# Designing a minibinder against a Terrabacteria GTP-binding protein

The site on this GTP-binding protein from the Terrabacteria group poses a mixed chemical problem: methionine, proline and aromatic side chains lie among charged and polar groups, where a helix meets neighboring strands. A binder has to cover the greasy parts without leaving buried polar atoms unpartnered. All structures and outcomes here come from computational prediction rather than measurement, and real binding may differ.

Target sequence: SMQYTFTTAIDRQLFYQFIMRLPDSVLRLKGFVTFRDLPEVTYEFQYAMGLPEYGIIDKEVPLTIVIIGESLDTNRLRNQLDMIQFT

Starting binder: MSKDERLAEILAELLRENLPDIDHERIARRVARFLLFYRGTGGKLETEQDYRNFVMDQMEVFGIDEETGEKAVSLVIEAFRRFDAEQ

Modelled complex:
Amino acid sequence: SMQYTFTTAIDRQLFYQFIMRLPDSVLRLKGFVTFRDLPEVTYEFQYAMGLPEYGIIDKEVPLTIVIIGESLDTNRLRNQLDMIQFT
Amino acid sequence: MSKDERLAEILAELLRENLPDIDHERIARRVARFLLFYRGTGGKLETEQDYRNFVMDQMEVFGIDEETGEKAVSLVIEAFRRFDAEQ
């Protein structure tokens, strides 16, 4: 598995594109994100079996996602997440 | 039946009737879940172009050609119209 923490709110479209194109090696993703166009809301995001789910939380939490899978290309995934982080 | 299951059901019927050569059930379920996720997290799905952008990205993931994808755009819009009318 791997873990990644966003330092700020991120672009909604870039995150959606990242999730939609996750490779088959990713079995599950879970974590918390905040979007730039709605920074007052923190989403609890989950992905399993090719399908996303979400909830809204009222707590202040680290914007950390955990990616769980088999034979993950963690360098590639980190590079993709870095692009979301710094775009 | 959950909202994403209902939208998927409507879309699967439209796909089966109009595009018989694609995997109706799997495509409908994934498209419905991602669209409701996108809209539920604040994404805008108001214009035909909004739907086209989403649907064509999804069809690319399924390996569906552009011509078939354009037909699917119209069916997704109709599925959403029917779904929203039921709410």

The 87-residue binder faces the site with helix 2, which carries positions 29 to 41, and helix 3, which carries positions 53 to 61. Every substitution is in the binder, and each round is compared with the parent, the best design up to that point.

Round 1. What Arg33Ala with Phe37Tyr does to predicted binding is essentially nothing, and the parent stays. Ala33 still touches target Pro52 but loses the hydrogen bond to its backbone and the contact with target Leu51. Tyr37 keeps the old ring's packing on target Phe45, Pro52 and Tyr54 and adds Tyr16, so gain and loss may cancel.

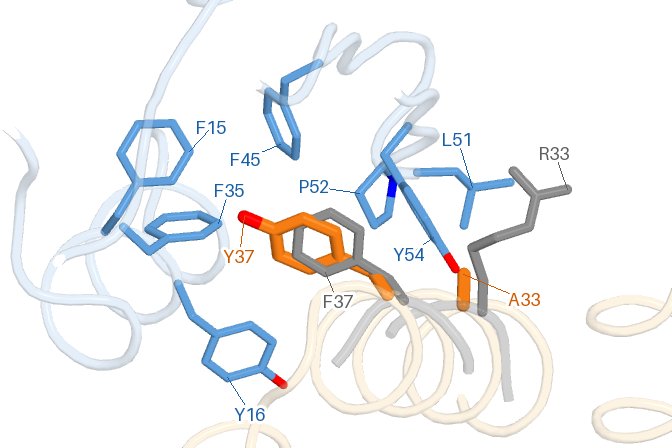
Arg33Ala and Phe37Tyr near target Tyr16, Phe45, Pro52 and Tyr54, with old side chains gray, new ones orange and target residues blue. Each close-up shows one of several predicted models, with close polar atoms joined by dashes; some don't hold up in repeat predictions, and the text doesn't count them.

Round 2. Phe34Tyr with Phe54Met may render the binder less potent in predicted binding, and both are dropped. Binder Phe34 sits against target Tyr16, Ile19, Met20 and Pro52, while binder Phe54 leans on Tyr16. The variant cannot be placed reliably; a hydroxyl may be costly in that greasy patch, though the lost ring at 54 could also matter.

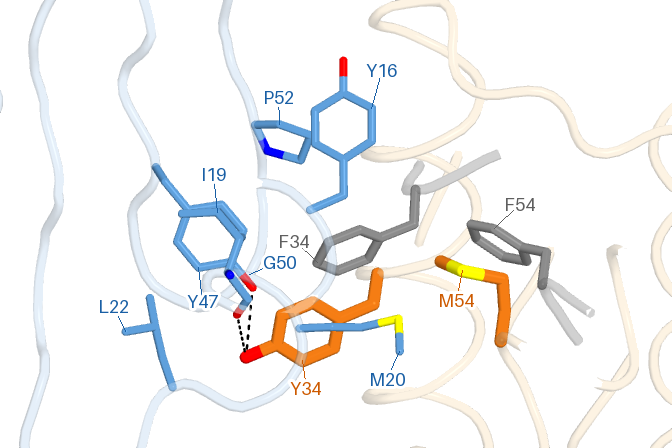
Phe34Tyr and Phe54Met near target Tyr16, Ile19, Met20 and Pro52.

Round 3. With Leu36Gln and Val61Ile, modelled engagement of the target intensifies greatly, and this variant becomes the parent. Leu36 has no lasting contact, whereas the Gln36 amide hydrogen-bonds to target Tyr54. Ile61, one carbon larger, settles onto target Met20 and Arg21, which valine only grazes. Either could drive the gain.

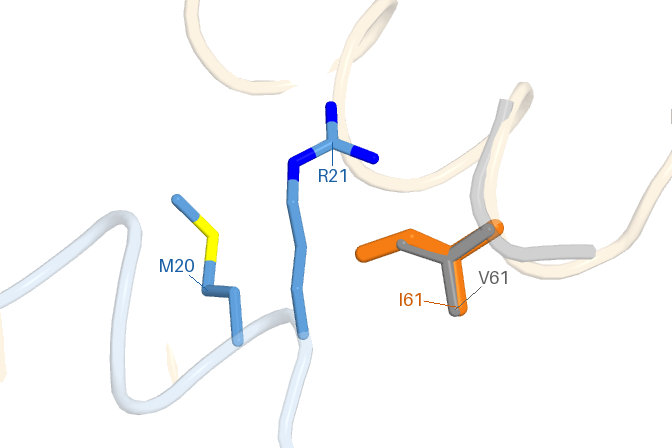
Val61Ile beside target Met20 and Arg21.

Round 4. The binder bearing Arg33Glu and Thr41Asp is predicted to stick far worse than the parent, which is retained. In the parent, Arg33 pairs with target Glu53, and Thr41 nestles against target Tyr43 and Tyr54 while hydrogen-bonding to Arg12, Tyr43 and Tyr16. No dependable complex emerges, plausibly because one new acid repels Glu53 and the other is partly buried.

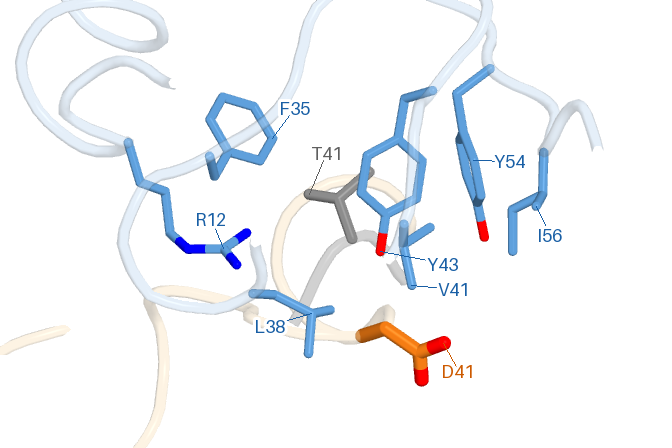
Thr41Asp, laid onto the parent's pose, near target Arg12, Tyr43 and Tyr54.

Round 5. What Phe37Leu with Tyr38Thr does to computed binding is reduce it sharply, so neither is kept. Binder Phe37 spans target Tyr16, Phe45, Pro52 and Tyr54, and Tyr38 covers target Tyr16 while hydrogen-bonding to Gln13. The variant's placement is uncertain, and these shorter, branched residues probably leave gaps.

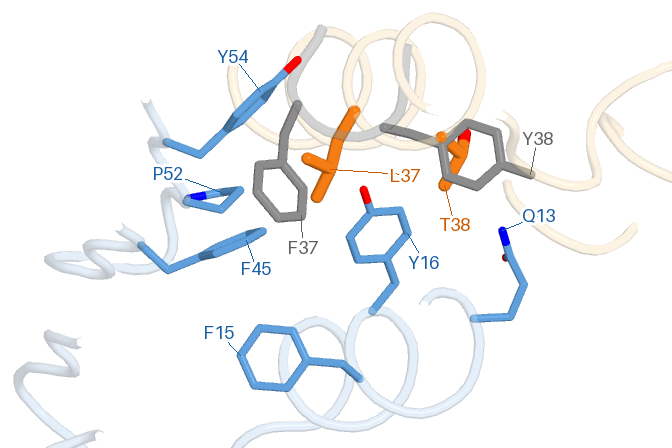
Phe37Leu and Tyr38Thr near target Gln13, Tyr16, Phe45 and Tyr54.

Round 6. Tyr38Glu with Thr41Gln may render the binder much less potent, by prediction, and the parent stands. The model finds no convincing arrangement. Glutamate offers no ring to lay on target Tyr16, and glutamine may be too long for threonine's niche by target Tyr43 and Tyr54.

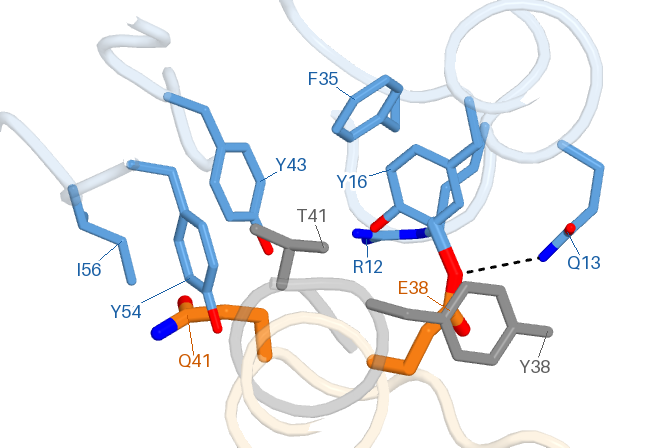
Tyr38Glu and Thr41Gln near target Arg12, Tyr16, Tyr43 and Tyr54.

Round 7. Predicted engagement wanes steeply with Phe54Leu and Ile61Lys, and both are discarded. Leu54 preserves contact with target Met20, but Lys61 trades packing on Met20 and target Arg21 for a hydrogen bond to the Met20 backbone. Binder Arg30 loses its own bonds to the target's Met20 and Gly50 backbone, suggesting that the two cations compete.

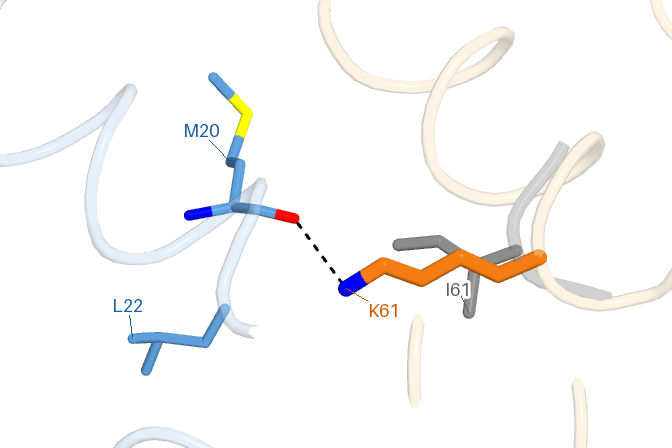
Ile61Lys near target Met20 and Leu22, with the parent laid onto the new pose.

Round 8. The binder bearing Phe34Leu and Gly40Ala is expected to stick far worse, leaving the parent in place. Its position on the target is unresolved. Leucine may underfill the space Phe34 occupies against target Ile19, Met20 and Pro52, and a methyl at 40 may crowd target Tyr43 and Tyr54, which glycine just brushes.

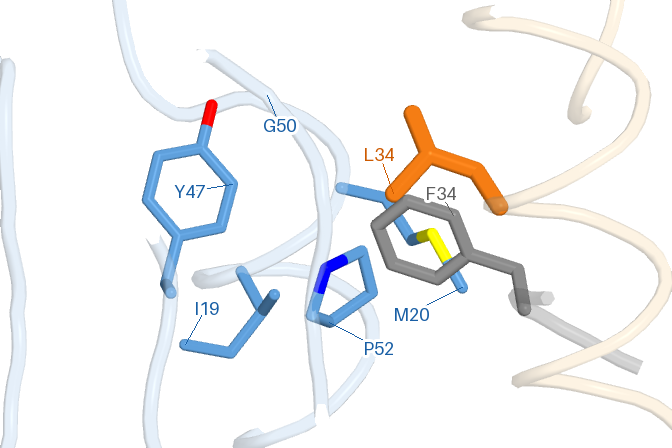
Phe34Leu near target Ile19, Met20 and Pro52.

Round 9. What Arg30Leu with Ile61Asp does to modelled binding is cut it severely, and the pair is rejected. No trustworthy complex is found. Leucine cannot replace the hydrogen bonds from Arg30 to the backbone of target Met20 and Gly50, and aspartate puts a charge where isoleucine covers Met20.

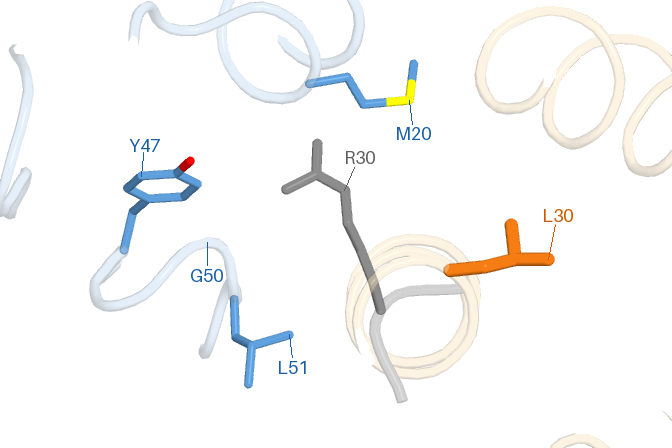
Arg30Leu, laid onto the parent's pose, near target Met20, Tyr47 and Gly50.

Round 10. Arg33Ile with Gly42Ala may render the binder far less potent in the model, so the parent continues. The variant has no well-defined placement. Isoleucine forfeits the salt bridge to target Glu53, but alanine at 33 is tolerated in round 1. Branching there may be the trouble, or the loop near target Arg12 may need the flexibility of binder Gly42.

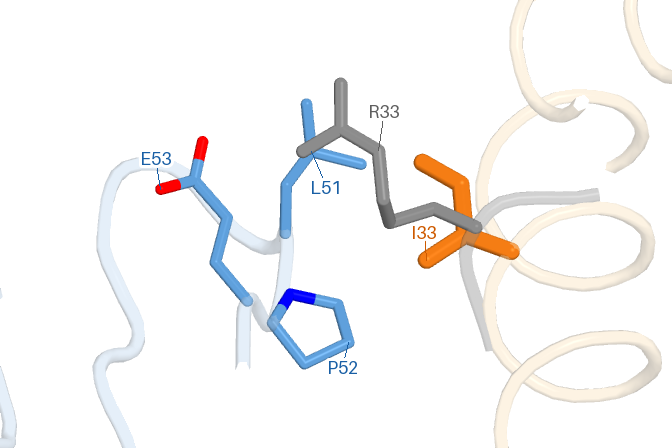
Arg33Ile beside target Leu51, Pro52 and Glu53.

Round 11. With Phe37Met and Ile61Phe, computed engagement intensifies greatly, giving a new parent. Met37 retains packing on target Phe45, Pro52 and Tyr54, reaches Glu53, and contacts Tyr16 through a backbone hydrogen bond instead of packing. Its unbranched chain may adapt to this surface. Phe61 only skims target Met20, Leu22, Asp24 and Tyr47, but binder Arg30 gains a hydrogen bond to Tyr47. The gain comes despite Arg33 losing its salt bridge to target Glu53.

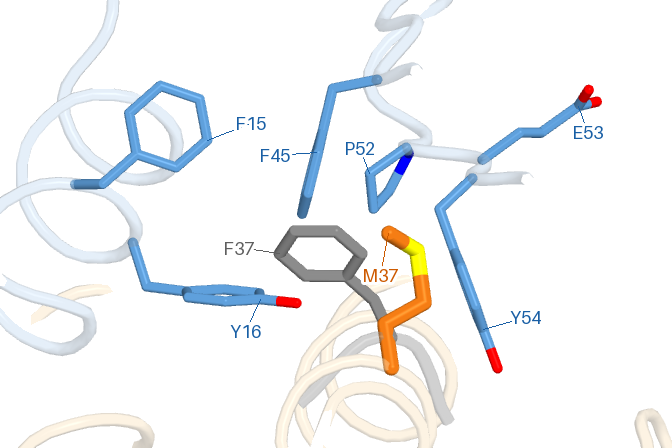
Phe37Met among target Tyr16, Phe45, Pro52, Glu53 and Tyr54.

Round 12. The binder bearing Arg33Asn and Asp57Asn is predicted to stick worse than the parent and is set aside. Asn33 touches target Pro52 without bonding to its backbone. Asn57 exchanges a salt bridge with target Arg21 for a backbone hydrogen bond, perhaps giving up charge pairing without adding useful nonpolar surface.

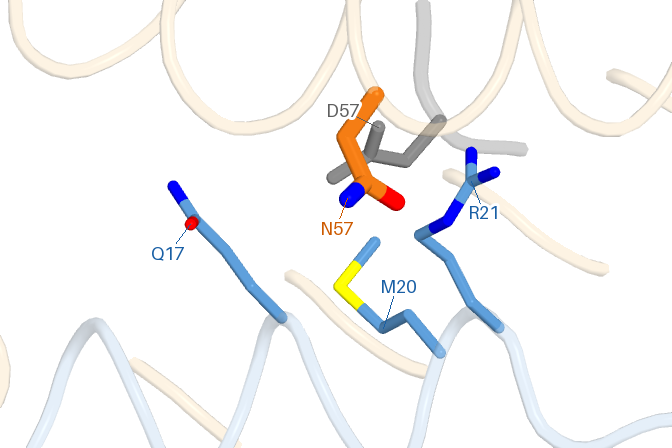
Asp57Asn near target Gln17, Met20 and Arg21.

Round 13. What Thr41Phe with Asn53Met does to predicted binding is lower it drastically, and the parent is unchanged. Phe41 packs widely, on target Arg12, Tyr16, Phe35, Phe45 and Tyr54, but loses threonine's hydrogen bonds to Arg12, Tyr16 and Tyr43. Neither residue at binder position 53 makes lasting contact, so the likelier cause is that bulk cannot replace those bonds.

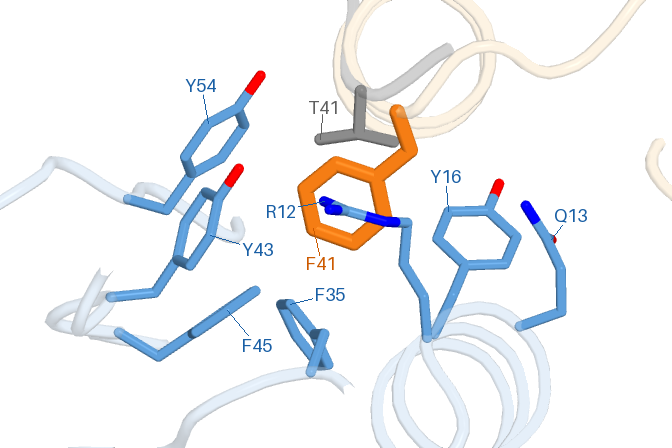
Thr41Phe near target Arg12, Tyr16, Tyr43 and Tyr54, with the parent laid onto the new pose.

Round 14. Gly42Gln with Gln58Trp may render the binder much less potent in prediction, and neither is adopted. The model cannot settle on a complex. Gly42 only brushes target Arg12, so losing it may strain the binder's loop, while tryptophan may be too large where Gln58 rests on target Met20.

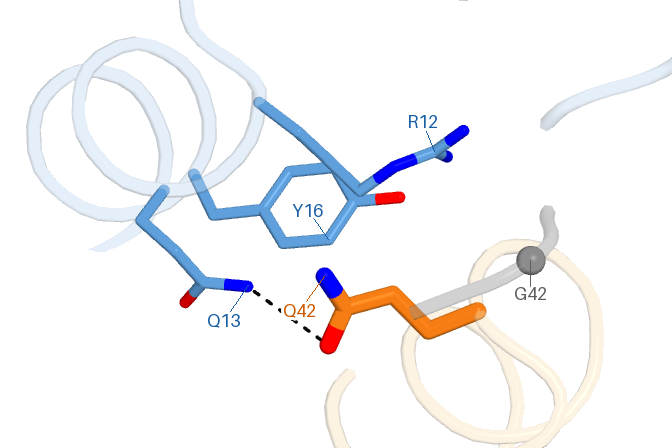
Gly42Gln near target Arg12, Gln13 and Tyr16.

Round 15. Modelled engagement wanes heavily with Phe34Leu and Tyr38His, so the parent remains. Binder Phe34 now covers target Tyr47 as well as Ile19, Met20 and Pro52, and Tyr38 lies along target Arg12, Gln13 and Tyr16. The smaller pair yields no credible placement. This echoes round 8 and casts suspicion on Leu34, although it is never tested alone.

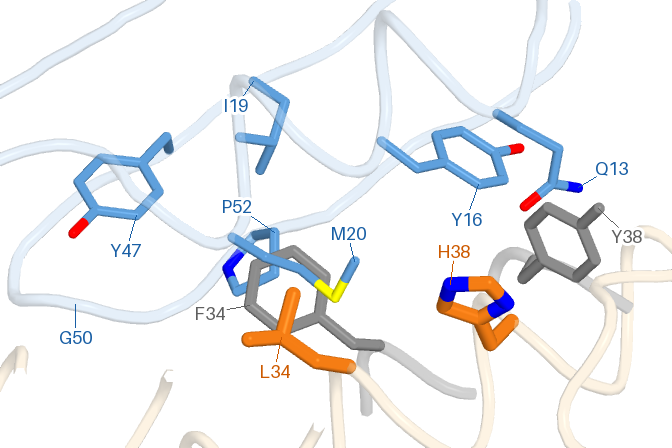
Phe34Leu and Tyr38His near target Gln13, Tyr16, Ile19, Met20 and Pro52.

Round 16. The binder bearing Arg30Tyr and Gln58Gly is computed to stick far worse and is not kept. Tyr30 still hydrogen-bonds to the backbone of target Met20, but loses arginine's bonds to target Gly50 and Tyr47. Gly58 gives up most of the contact with Met20 and may also loosen helix 3.

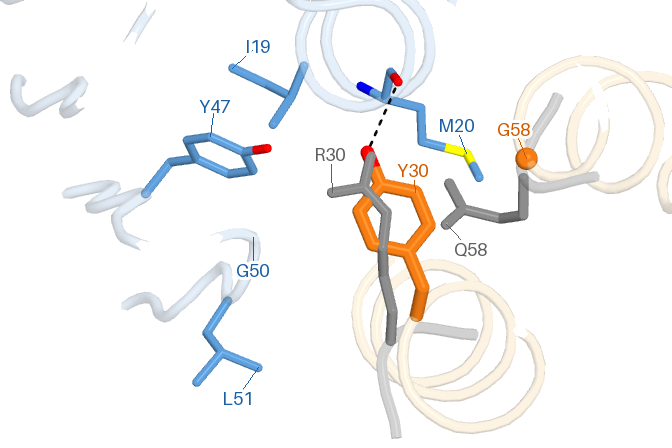
Arg30Tyr and Gln58Gly near target Met20, Tyr47 and Gly50.

Round 17. What Met37Gln with Tyr38Phe does to expected binding is reduce it, and the parent carries on. Gln37 hydrogen-bonds to the backbone of target Pro52 but no longer packs on target Phe45. Phe38 keeps the ring contacts while losing the hydrogen bond to target Gln13. An amide in a largely nonpolar spot is a plausible cost.

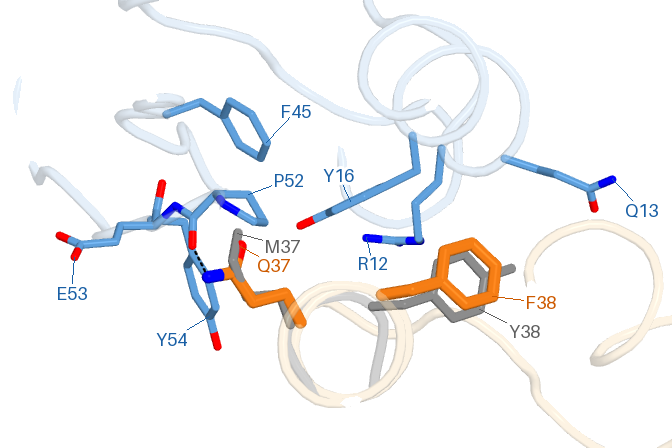
Met37Gln and Tyr38Phe near target Gln13, Tyr16, Phe45 and Pro52.

Round 18. Asp57Leu with Phe61Tyr may render the binder more potent in predicted binding, and this variant becomes the parent. Leu57 spreads over target Gln17, Met20 and Arg21, while binder Glu60 takes over the salt bridge to Arg21, apparently adding packing at little electrostatic cost. Tyr61 adds only a light touch on target Gly50. Binder Tyr38 loses its bond to target Gln13, which therefore seems dispensable.

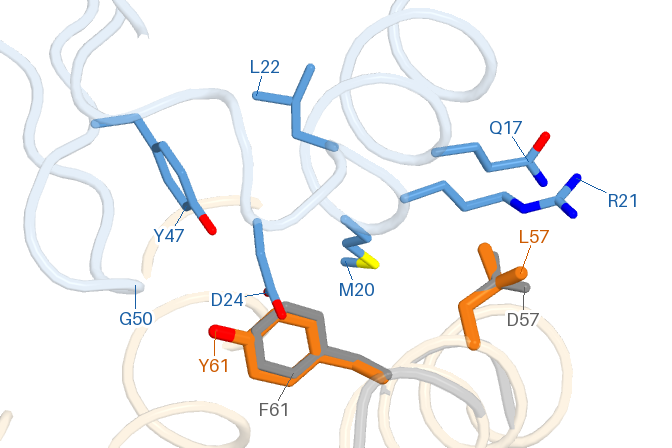
Asp57Leu and Phe61Tyr near target Gln17, Met20, Arg21 and Tyr47.

Round 19. Predicted engagement wanes with Glu60Ala and Tyr61Gln, and the parent is kept. Ala60 cannot pair with target Arg21. Gln61 packs on that arginine but abandons the ring's light contacts around target Met20 and Tyr47. Either loss could explain the decline.

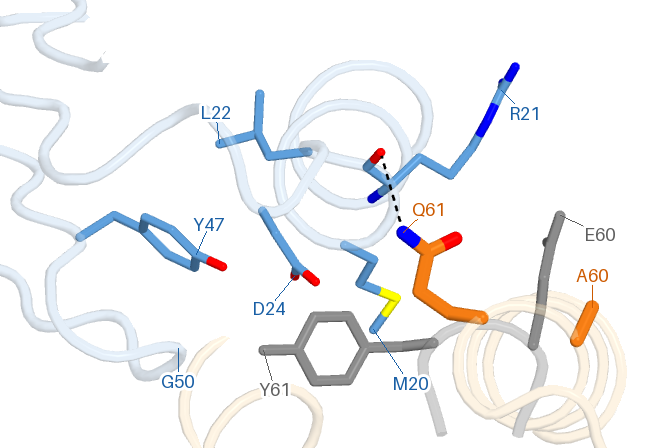
Glu60Ala and Tyr61Gln near target Met20, Arg21 and Tyr47.

The best design overall comes from round 18. It differs from the start by Leu36Gln, Phe37Met, Asp57Leu and Val61Tyr, has a confidently modelled interface, and is predicted to bind far better.

Final binder: MSKDERLAEILAELLRENLPDIDHERIARRVARFLQMYRGTGGKLETEQDYRNFVMLQMEYFGIDEETGEKAVSLVIEAFRRFDAEQ

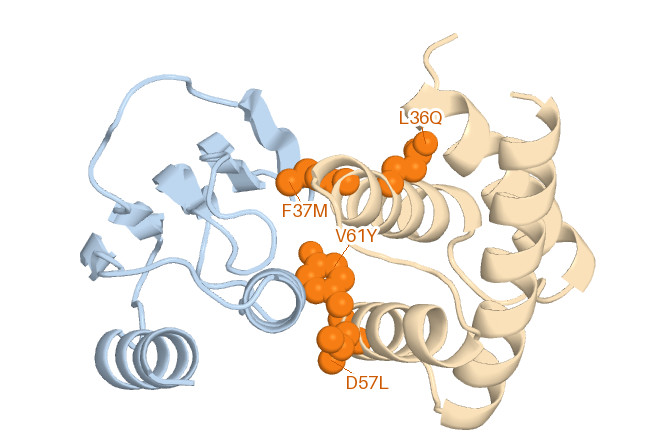
The final complex, with the target pale blue, the binder pale orange and side chains that differ from the start as orange spheres.

Because the substitutions come in pairs, preferences at single positions are inferences. On helix 2, the predictions favor Phe34 against target Ile19, Met20 and Pro52, flexible nonpolar Met37 over target Phe45 and Tyr54, and a ring at 38 on target Tyr16. Polar anchors flank this core: Arg30 bonds to the backbone of target Met20 and Gly50, and small Thr41 to target Arg12, Tyr16 and Tyr43. Gln36 belongs to a favored pair, though its bond to target Tyr54 does not persist in the final model.

On helix 3, the predictions favor covering target Met20 with Phe54, Leu57 and Gln58, keeping an acid within reach of target Arg21, and placing an aromatic residue at 61. They disfavor shrinking the rings at 34 and 38, a charge at 61, acidic or larger residues at 41, and replacing Arg30, Gly40 or Gly42.